# Nanobody design against a bacterial four helix bundle protein

Target, a bacterial four helix bundle protein: MKSYRDLEIYTLSYDLAVKVHKISLKLPKYELYEEGSQIRRSSKGITSCIVEGYGRKKYKADFTKFIIYAHASCDETILHLNFLKDTHDFIAKEIEVLFDDYNKLGSKINKFLQYIETEWN

Starting nanobody, numbered sequentially along the chain: QLQLVESGGGLVQAGGSLRLSCTASGSTSVMGWFRQGPGKEREFVAYIIILVDRPYYADSVKGRFTISRDNAKNTLYLQMNSLKSEDTAVYYCAALPKTNKNYLVWGKGTRVTVSS

Here is the predicted structure of the unmutated complex.
Amino acid sequence: MKSYRDLEIYTLSYDLAVKVHKISLKLPKYELYEEGSQIRRSSKGITSCIVEGYGRKKYKADFTKFIIYAHASCDETILHLNFLKDTHDFIAKEIEVLFDDYNKLGSKINKFLQYIETEWN
Amino acid sequence: QLQLVESGGGLVQAGGSLRLSCTASGSTSVMGWFRQGPGKEREFVAYIIILVDRPYYADSVKGRFTISRDNAKNTLYLQMNSLKSEDTAVYYCAALPKTNKNYLVWGKGTRVTVSS
């Protein structure tokens, strides 16, 4: 049975969002509702955009639009990872291991977008 | 290597306006403005996600500052209105390079001083 749960970009984005959520809870209290809130929103936004795009998959333009939104949220998450790395030394090592994973996710979202452009009717 | 060049800083009276510019030498995924006031930590001001042209603002500047860009000139702008003394800071352009997202590229900064 086909589902958005069969998409590698769904599974990967979900697992990374859980990791980001847990890391963000280690931030000082003032950051919890500042940068912590922003990175939780953007990382979970990747997954929600993928799910929403899949739900509209019979309309190629709508499917494409939400996958583009997922990629944008991935770039936004990487921005926040950089900022947290540069401003909070105590968590920088934990954040640094996520960059490869999010860069890989961004690459996979782009490849999926190319698949939609060429193979979706 | 991606380079960022800021301009437009200066001295302005409270309630006044100022426009900052930042020109990038290459492709970026995100561009934004950060600031560091006297004795304070560097803080987020505004950024724009290039792919979708969508801005985000810190709560302290919402309604007063507007971020925008000129794609043809690869230039980011920050329009600062209703300036307050607490807006006094060095303003830094920052960008996430499209080709390497493992670090932010920072400009040298431009000083904004708001006098009463």

All structures and outcomes here are computed predictions, with no experimental check behind them.

## Trial 1: Arg54Glu/Tyr103Ser

The calculation is indifferent to Arg54Glu/Tyr103Ser, so the starting design remains the parent sequence, the best so far and the base for the next trial. Binder Glu54 rests against target Tyr69, which the arginine only grazes. Binder Ser103 keeps the tyrosine's backbone hydrogen bond to target Asn82, suggesting that this bond does not need the ring.

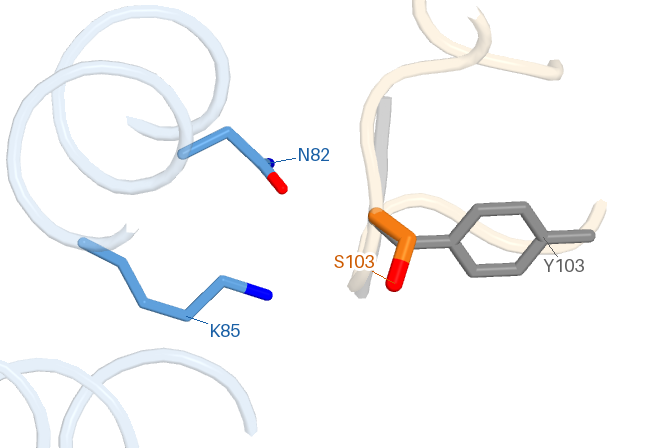
Tyr103Ser beside target Asn82 and Lys85, with the old side chain in gray, the new one in orange and target residues in blue. Here and below, any dashes link polar atoms that lie close in one sampled model; the text goes by what most predictions agree on, which may be fewer bonds.

## Trial 2: Val52Ile/Asn102Tyr

Val52Ile/Asn102Tyr is favored by the calculation, and both swaps enter the parent sequence. Binder Ile52 meets target Tyr69 and Ala72 as the valine does, with an extra carbon to bury. Position 102 changes more: the asparagine hydrogen bonds to target Asn103 and has a backbone bond to Lys85, whereas the tyrosine lies across target Phe99, Asp100 and Asn103 and hydrogen bonds to Asp100. A ring with a polar tip plausibly suits this partly aromatic, partly polar patch, although either swap could supply the gain.

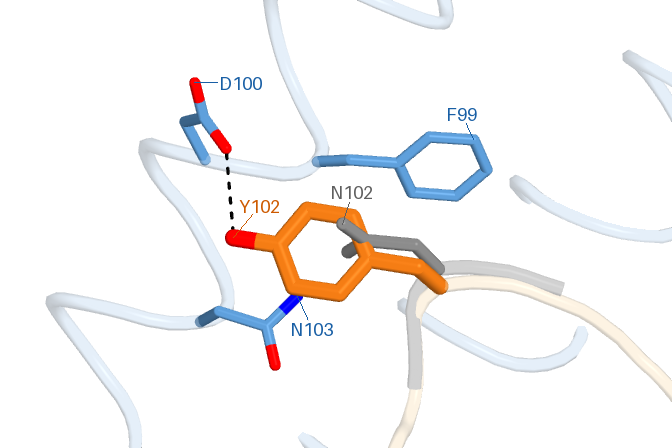
Asn102Tyr with target Phe99, Asp100 and Asn103.

## Trial 3: Leu104Ile

The single swap Leu104Ile is disfavored. Both isomers touch target Leu79, Asn82 and Phe83, but nearby binder Tyr102 loses its packing against target Asp100. Isoleucine branches closer to the backbone than leucine, which may nudge the loop that carries both binder residues. Even a conservative swap can disturb a neighbor.

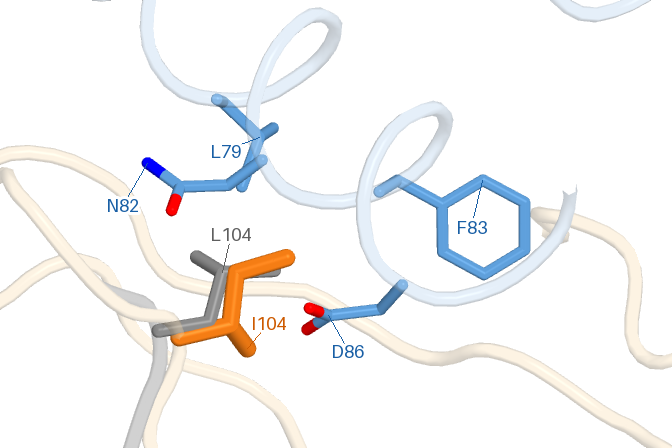
Leu104Ile among target Leu79, Asn82, Phe83 and Asp86.

## Trial 4: Ser29Thr/Tyr102Leu

With Ser29Thr/Tyr102Leu, the design is strongly disfavored. Binder Thr29 makes fuller contact with target Asp75 than the serine does. Binder Leu102 still reaches target Phe99, but gives up the packing against Asp100 and Asn103 and the hydrogen bond to Asp100. The likelier cost is here, since a purely aliphatic side chain serves only the nonpolar part of the patch.

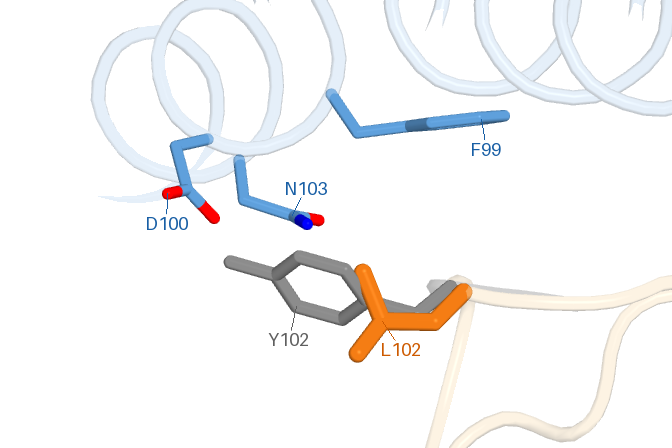
Tyr102Leu facing target Phe99, Asp100 and Asn103.

## Trial 5: Arg54Phe/Tyr103Ala

Arg54Phe/Tyr103Ala is disfavored relative to the parent sequence. Binder Arg54 only brushes target Tyr69, and the phenylalanine finds no stable partner. Binder Ala103 retains the backbone hydrogen bond to target Asn82, as serine does in trial 1. These small contact changes do not explain the result.

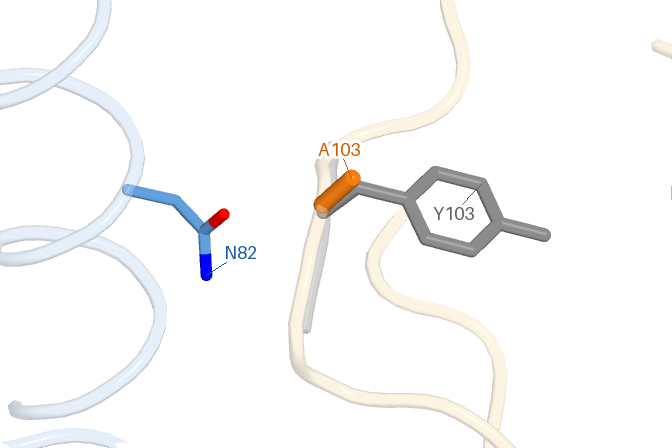
Tyr103Ala next to target Asn82.

## Trial 6: Ser29His/Ile52Tyr

The swaps are Ser29His/Ile52Tyr, and the calculation disfavors them by a wide margin. The nanobody can no longer be placed reliably on the target, so there are no new contacts to interpret. In the parent sequence, binder Ile52 sits against target Tyr69 and Ala72, and binder Ser29 skims target Asp75. Both replacements are bulkier, so crowding against the helix is possible, but neither can be singled out.

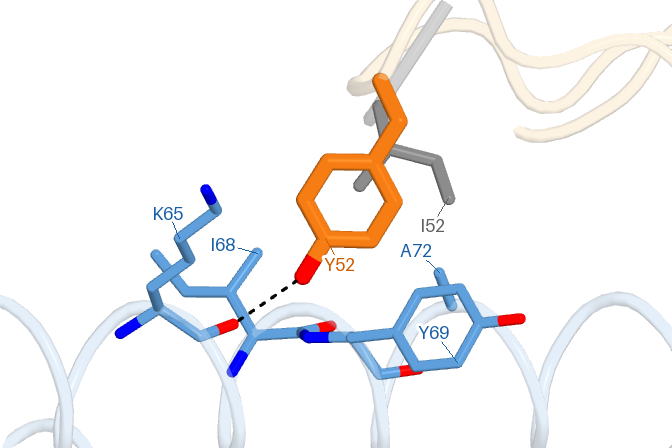
Ile52Tyr with target Lys65, Ile68, Tyr69 and Ala72.

## Trial 7: Tyr102Arg

Tyr102Arg, made alone, is disfavored by the calculation. The arginine keeps contact with target Phe99 and forms salt bridges to target Glu96 and Asp100, but lacks the tyrosine's packing against Asp100 and Asn103. Surface salt bridges compete with water, and fixing a flexible side chain in place costs entropy. That may be why matching the charge is worth less here than the fit of the ring.

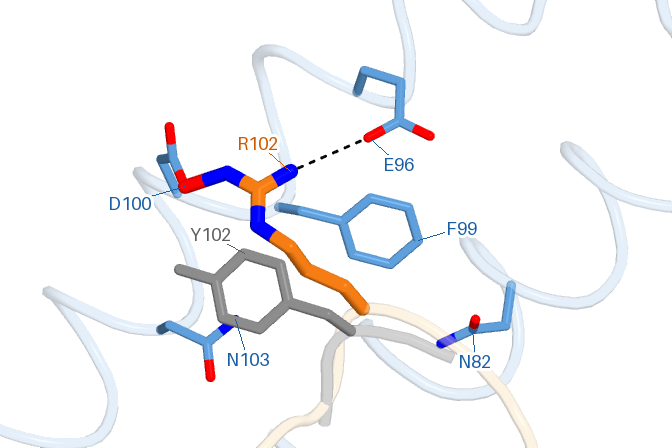
Tyr102Arg near target Glu96, Phe99, Asp100 and Asn103.

## Trial 8: Tyr56Asn

The swap Tyr56Asn is favored and becomes part of the parent sequence. The tyrosine leans on target Arg41 and Glu76, while the shorter asparagine hydrogen bonds to target Gln38. Elsewhere, binder Trp106 gains a hydrogen bond to target Asp86. The improvement belongs to this one swap, perhaps because a small amide suits these polar surroundings better than a large ring, or because it lets the nanobody settle differently.

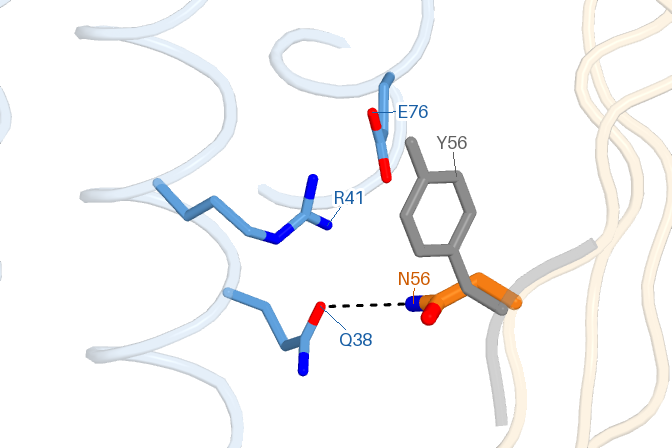
Tyr56Asn with target Gln38, Arg41 and Glu76.

## Trial 9: Leu96Phe/Tyr103Trp

Leu96Phe/Tyr103Trp is heavily disfavored, and the prediction yields no trustworthy arrangement of the complex. In the parent sequence, binder Leu96 touches target Ile78, and binder Tyr103 has its backbone bond to target Asn82. One or both larger side chains may not fit, though there are no reliable contacts to confirm this.

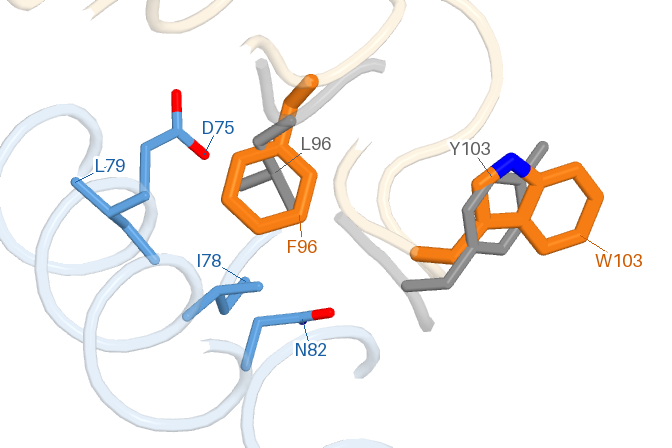
Leu96Phe/Tyr103Trp with target Asp75, Ile78, Leu79 and Asn82.

## Trial 10: Tyr47Lys/Leu104Asn

For Tyr47Lys/Leu104Asn, the calculation favors the new design, which becomes the parent sequence. Binder Tyr47 lies against target Glu76, Leu79 and His80, hydrogen bonding to Glu76 and His80. The lysine loses the Leu79 contact but forms a salt bridge with Glu76 and hydrogen bonds to target Gln38 and His80, despite sitting near the like charge of target Arg41. Binder Asn104 gives up the leucine's contact with target Phe83, stays against Leu79 and Asn82, and hydrogen bonds to Asn82 and the backbone of Leu79.

The surroundings adjust too. Binder Phe44 now meets target His80, binder Leu96 reaches target Asp75, and binder Tyr102 gains a backbone bond to target Lys85. The bonds from binder Tyr103 to target Asn82 and from binder Trp106 to target Asp86 disappear. Both swaps seem to trade nonpolar contact for well-placed polar interactions, but their shares of the gain are unknown.

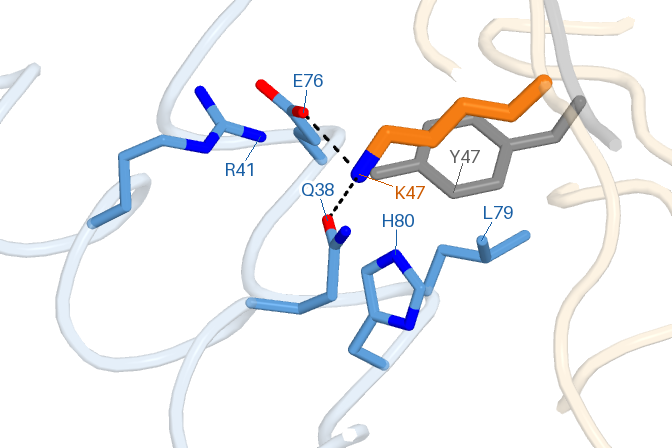
Tyr47Lys among target Gln38, Arg41, Glu76, Leu79 and His80.

## Trial 11: Ile52Ser/Tyr102Gln

Ile52Ser/Tyr102Gln is disfavored against the updated parent sequence. Binder Ser52 touches target Tyr69 but no longer Ala72. Binder Gln102 keeps the backbone bond to target Lys85 and the contact with Phe99, while losing Asp100 and Asn103. Each swap thins the interface, so either or both could be responsible.

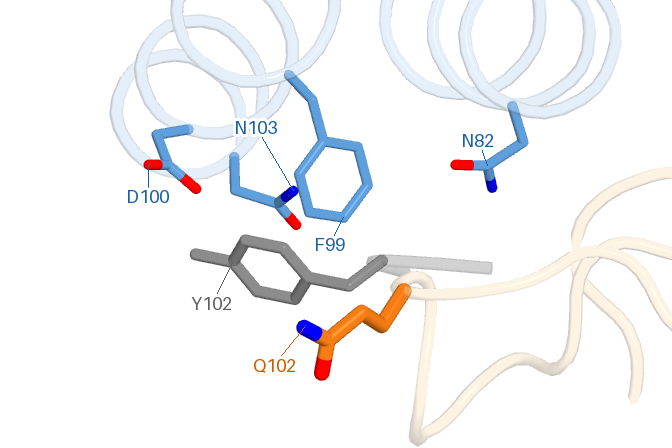
Tyr102Gln beside target Asn82, Phe99, Asp100 and Asn103.

## Trial 12: Ser29Trp/Tyr102Thr

This trial makes Ser29Trp/Tyr102Thr, which the calculation disfavors. Binder Trp29 adds target His71 to the serine's contact with Asp75, and binder Arg54 gains a salt bridge to target Glu76. Binder Thr102, however, keeps only the backbone bond to target Lys85. Threonine is probably too short to cover the tyrosine's patch, and the new contacts elsewhere apparently do not compensate.

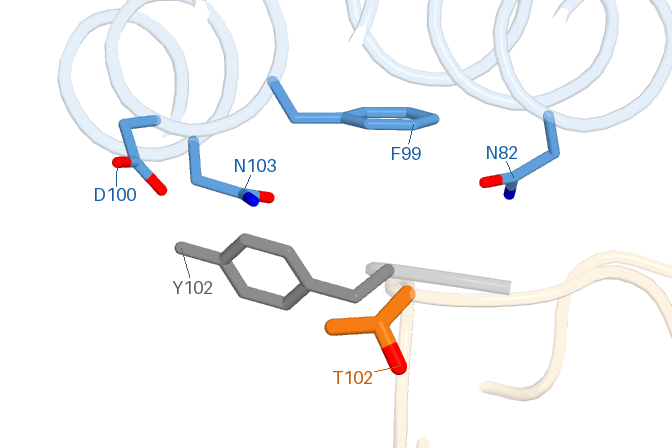
Tyr102Thr with target Asn82, Phe99, Asp100 and Asn103.

## Trial 13: Lys101Asn/Asn104Leu

Lys101Asn/Asn104Leu, which restores the original leucine, is disfavored. Binder Asn101 keeps the contact with target Ile78 and the backbone bond to Asn82, and adds a hydrogen bond to target Asn103. It loses the lysine's packing and salt bridge with target Asp75, which binder Leu96 also stops touching. Binder Leu104 regains target Phe83 at the price of the asparagine's hydrogen bonds. Lost polar pairing at either position could account for the outcome.

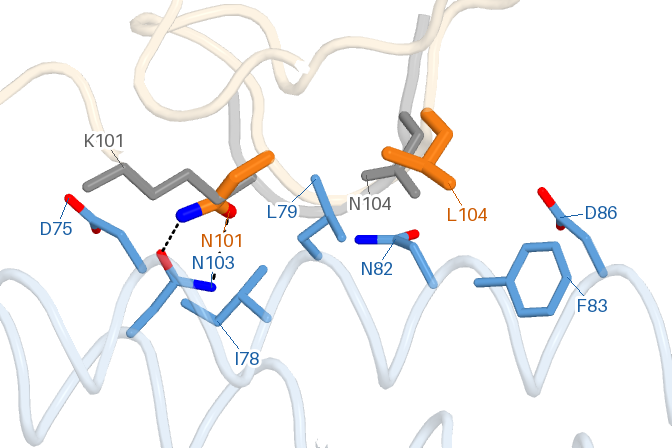
Lys101Asn/Asn104Leu with target Asp75, Ile78, Leu79, Asn82, Phe83 and Asn103.

## Trial 14: Ser29Gly/Leu51Asp

The pair Ser29Gly/Leu51Asp is disfavored by the calculation. Binder Ser29 rests on target Asp75 and binder Leu51 on target Ile68, and neither replacement holds a lasting contact. Glycine has no side chain to offer, and a carboxylate is a poor partner for isoleucine, so both swaps may contribute.

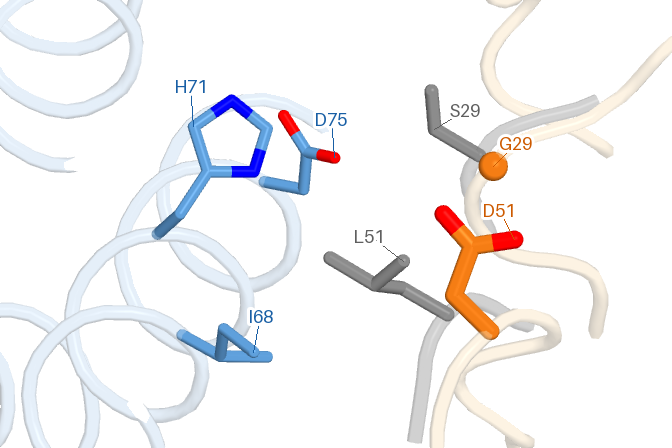
Ser29Gly/Leu51Asp near target Ile68, His71 and Asp75.

## Trial 15: Ile49Val/Ile52Met

Ile49Val/Ile52Met comes out disfavored. Binder Val49 preserves the contacts with target Ala72 and Glu76, while binder Met52 keeps target Tyr69 but loses Ala72. Binder Leu51 also leaves target Ile68, and binder Asn56 loses its bond to target Gln38. These losses seem to outweigh a new hydrogen bond from binder Ser29 to target Asp75 and the separation of binder Glu43 from the like-charged target Glu34.

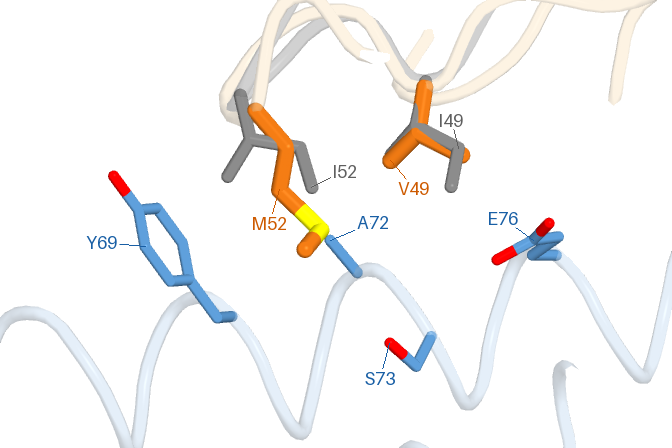
Ile49Val/Ile52Met with target Tyr69, Ala72, Ser73 and Glu76, the old binder superimposed on the new pose.

## Trial 16: Leu51Met/Ile52Met

Leu51Met/Ile52Met is strongly disfavored. Binder Met51 still touches target Ile68, binder Met52 again meets target Tyr69 without Ala72, and binder Ser29 again gains a hydrogen bond to target Asp75. Flexible methionines may fit this helix less snugly than branched side chains, but the contacts do not explain the size of the drop.

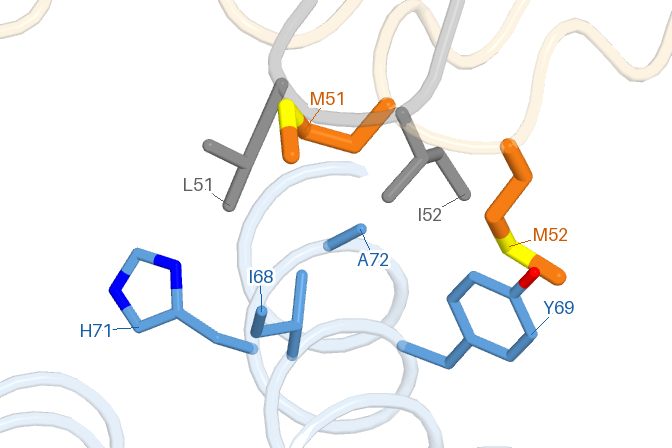
Leu51Met/Ile52Met beside target Ile68, Tyr69, His71 and Ala72.

## The final design and what the target wants

The best design is the parent sequence from trial 10: QLQLVESGGGLVQAGGSLRLSCTASGSTSVMGWFRQGPGKEREFVAKIIILIDRPNYADSVKGRFTISRDNAKNTLYLQMNSLKSEDTAVYYCAALPKTNKYYNVWGKGTRVTVSS

It carries Tyr47Lys/Val52Ile/Tyr56Asn/Asn102Tyr/Leu104Asn. The calculation strongly favors it over the start and predicts its interface with confidence.

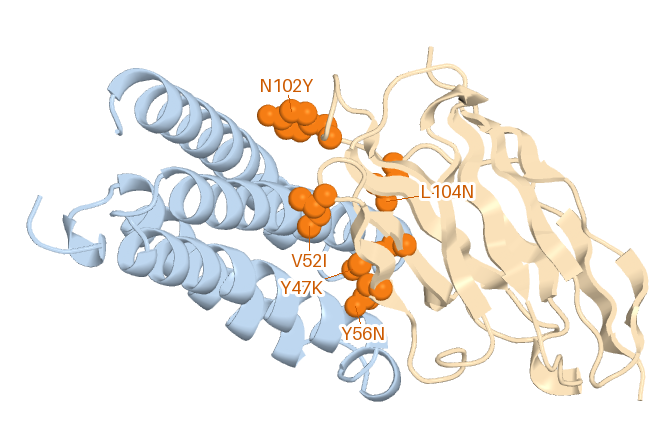
The final complex, with the target in pale blue, the binder in pale orange and side chains that differ from the start as orange spheres.

The predictions favor a binder that lays aliphatic side chains along the target helix from Ile68 to Leu79, using binder Val30, Ile49, Leu51, Ile52 and Leu96. At binder position 52, the compact, branched valine and isoleucine reach both target Tyr69 and Ala72, whereas serine and methionine miss Ala72. Binder Phe34 and Trp106 cover target Phe83, although no trial varies them.

Around this nonpolar strip, the favored designs use specific polar partners: binder Lys47 for target Glu76, binder Asn56 for target Gln38, binder Lys101 for target Asp75, and binder Asn104 for target Asn82 and the Leu79 backbone. At binder position 102 they favor tyrosine, which spans target Phe99, Asp100 and Asn103. Single swaps support asparagine over tyrosine at 56, tyrosine over arginine at 102 and leucine over isoleucine at 104; the other preferences rest on paired swaps or contacts alone.

The predictions argue against giving up the ring at binder position 102, placing aspartate or methionine at 51, or adding bulky rings at 29 and 52 together or at 96 and 103 together. A new salt bridge or hydrogen bond is no guarantee of improvement, especially when it comes at the cost of existing packing.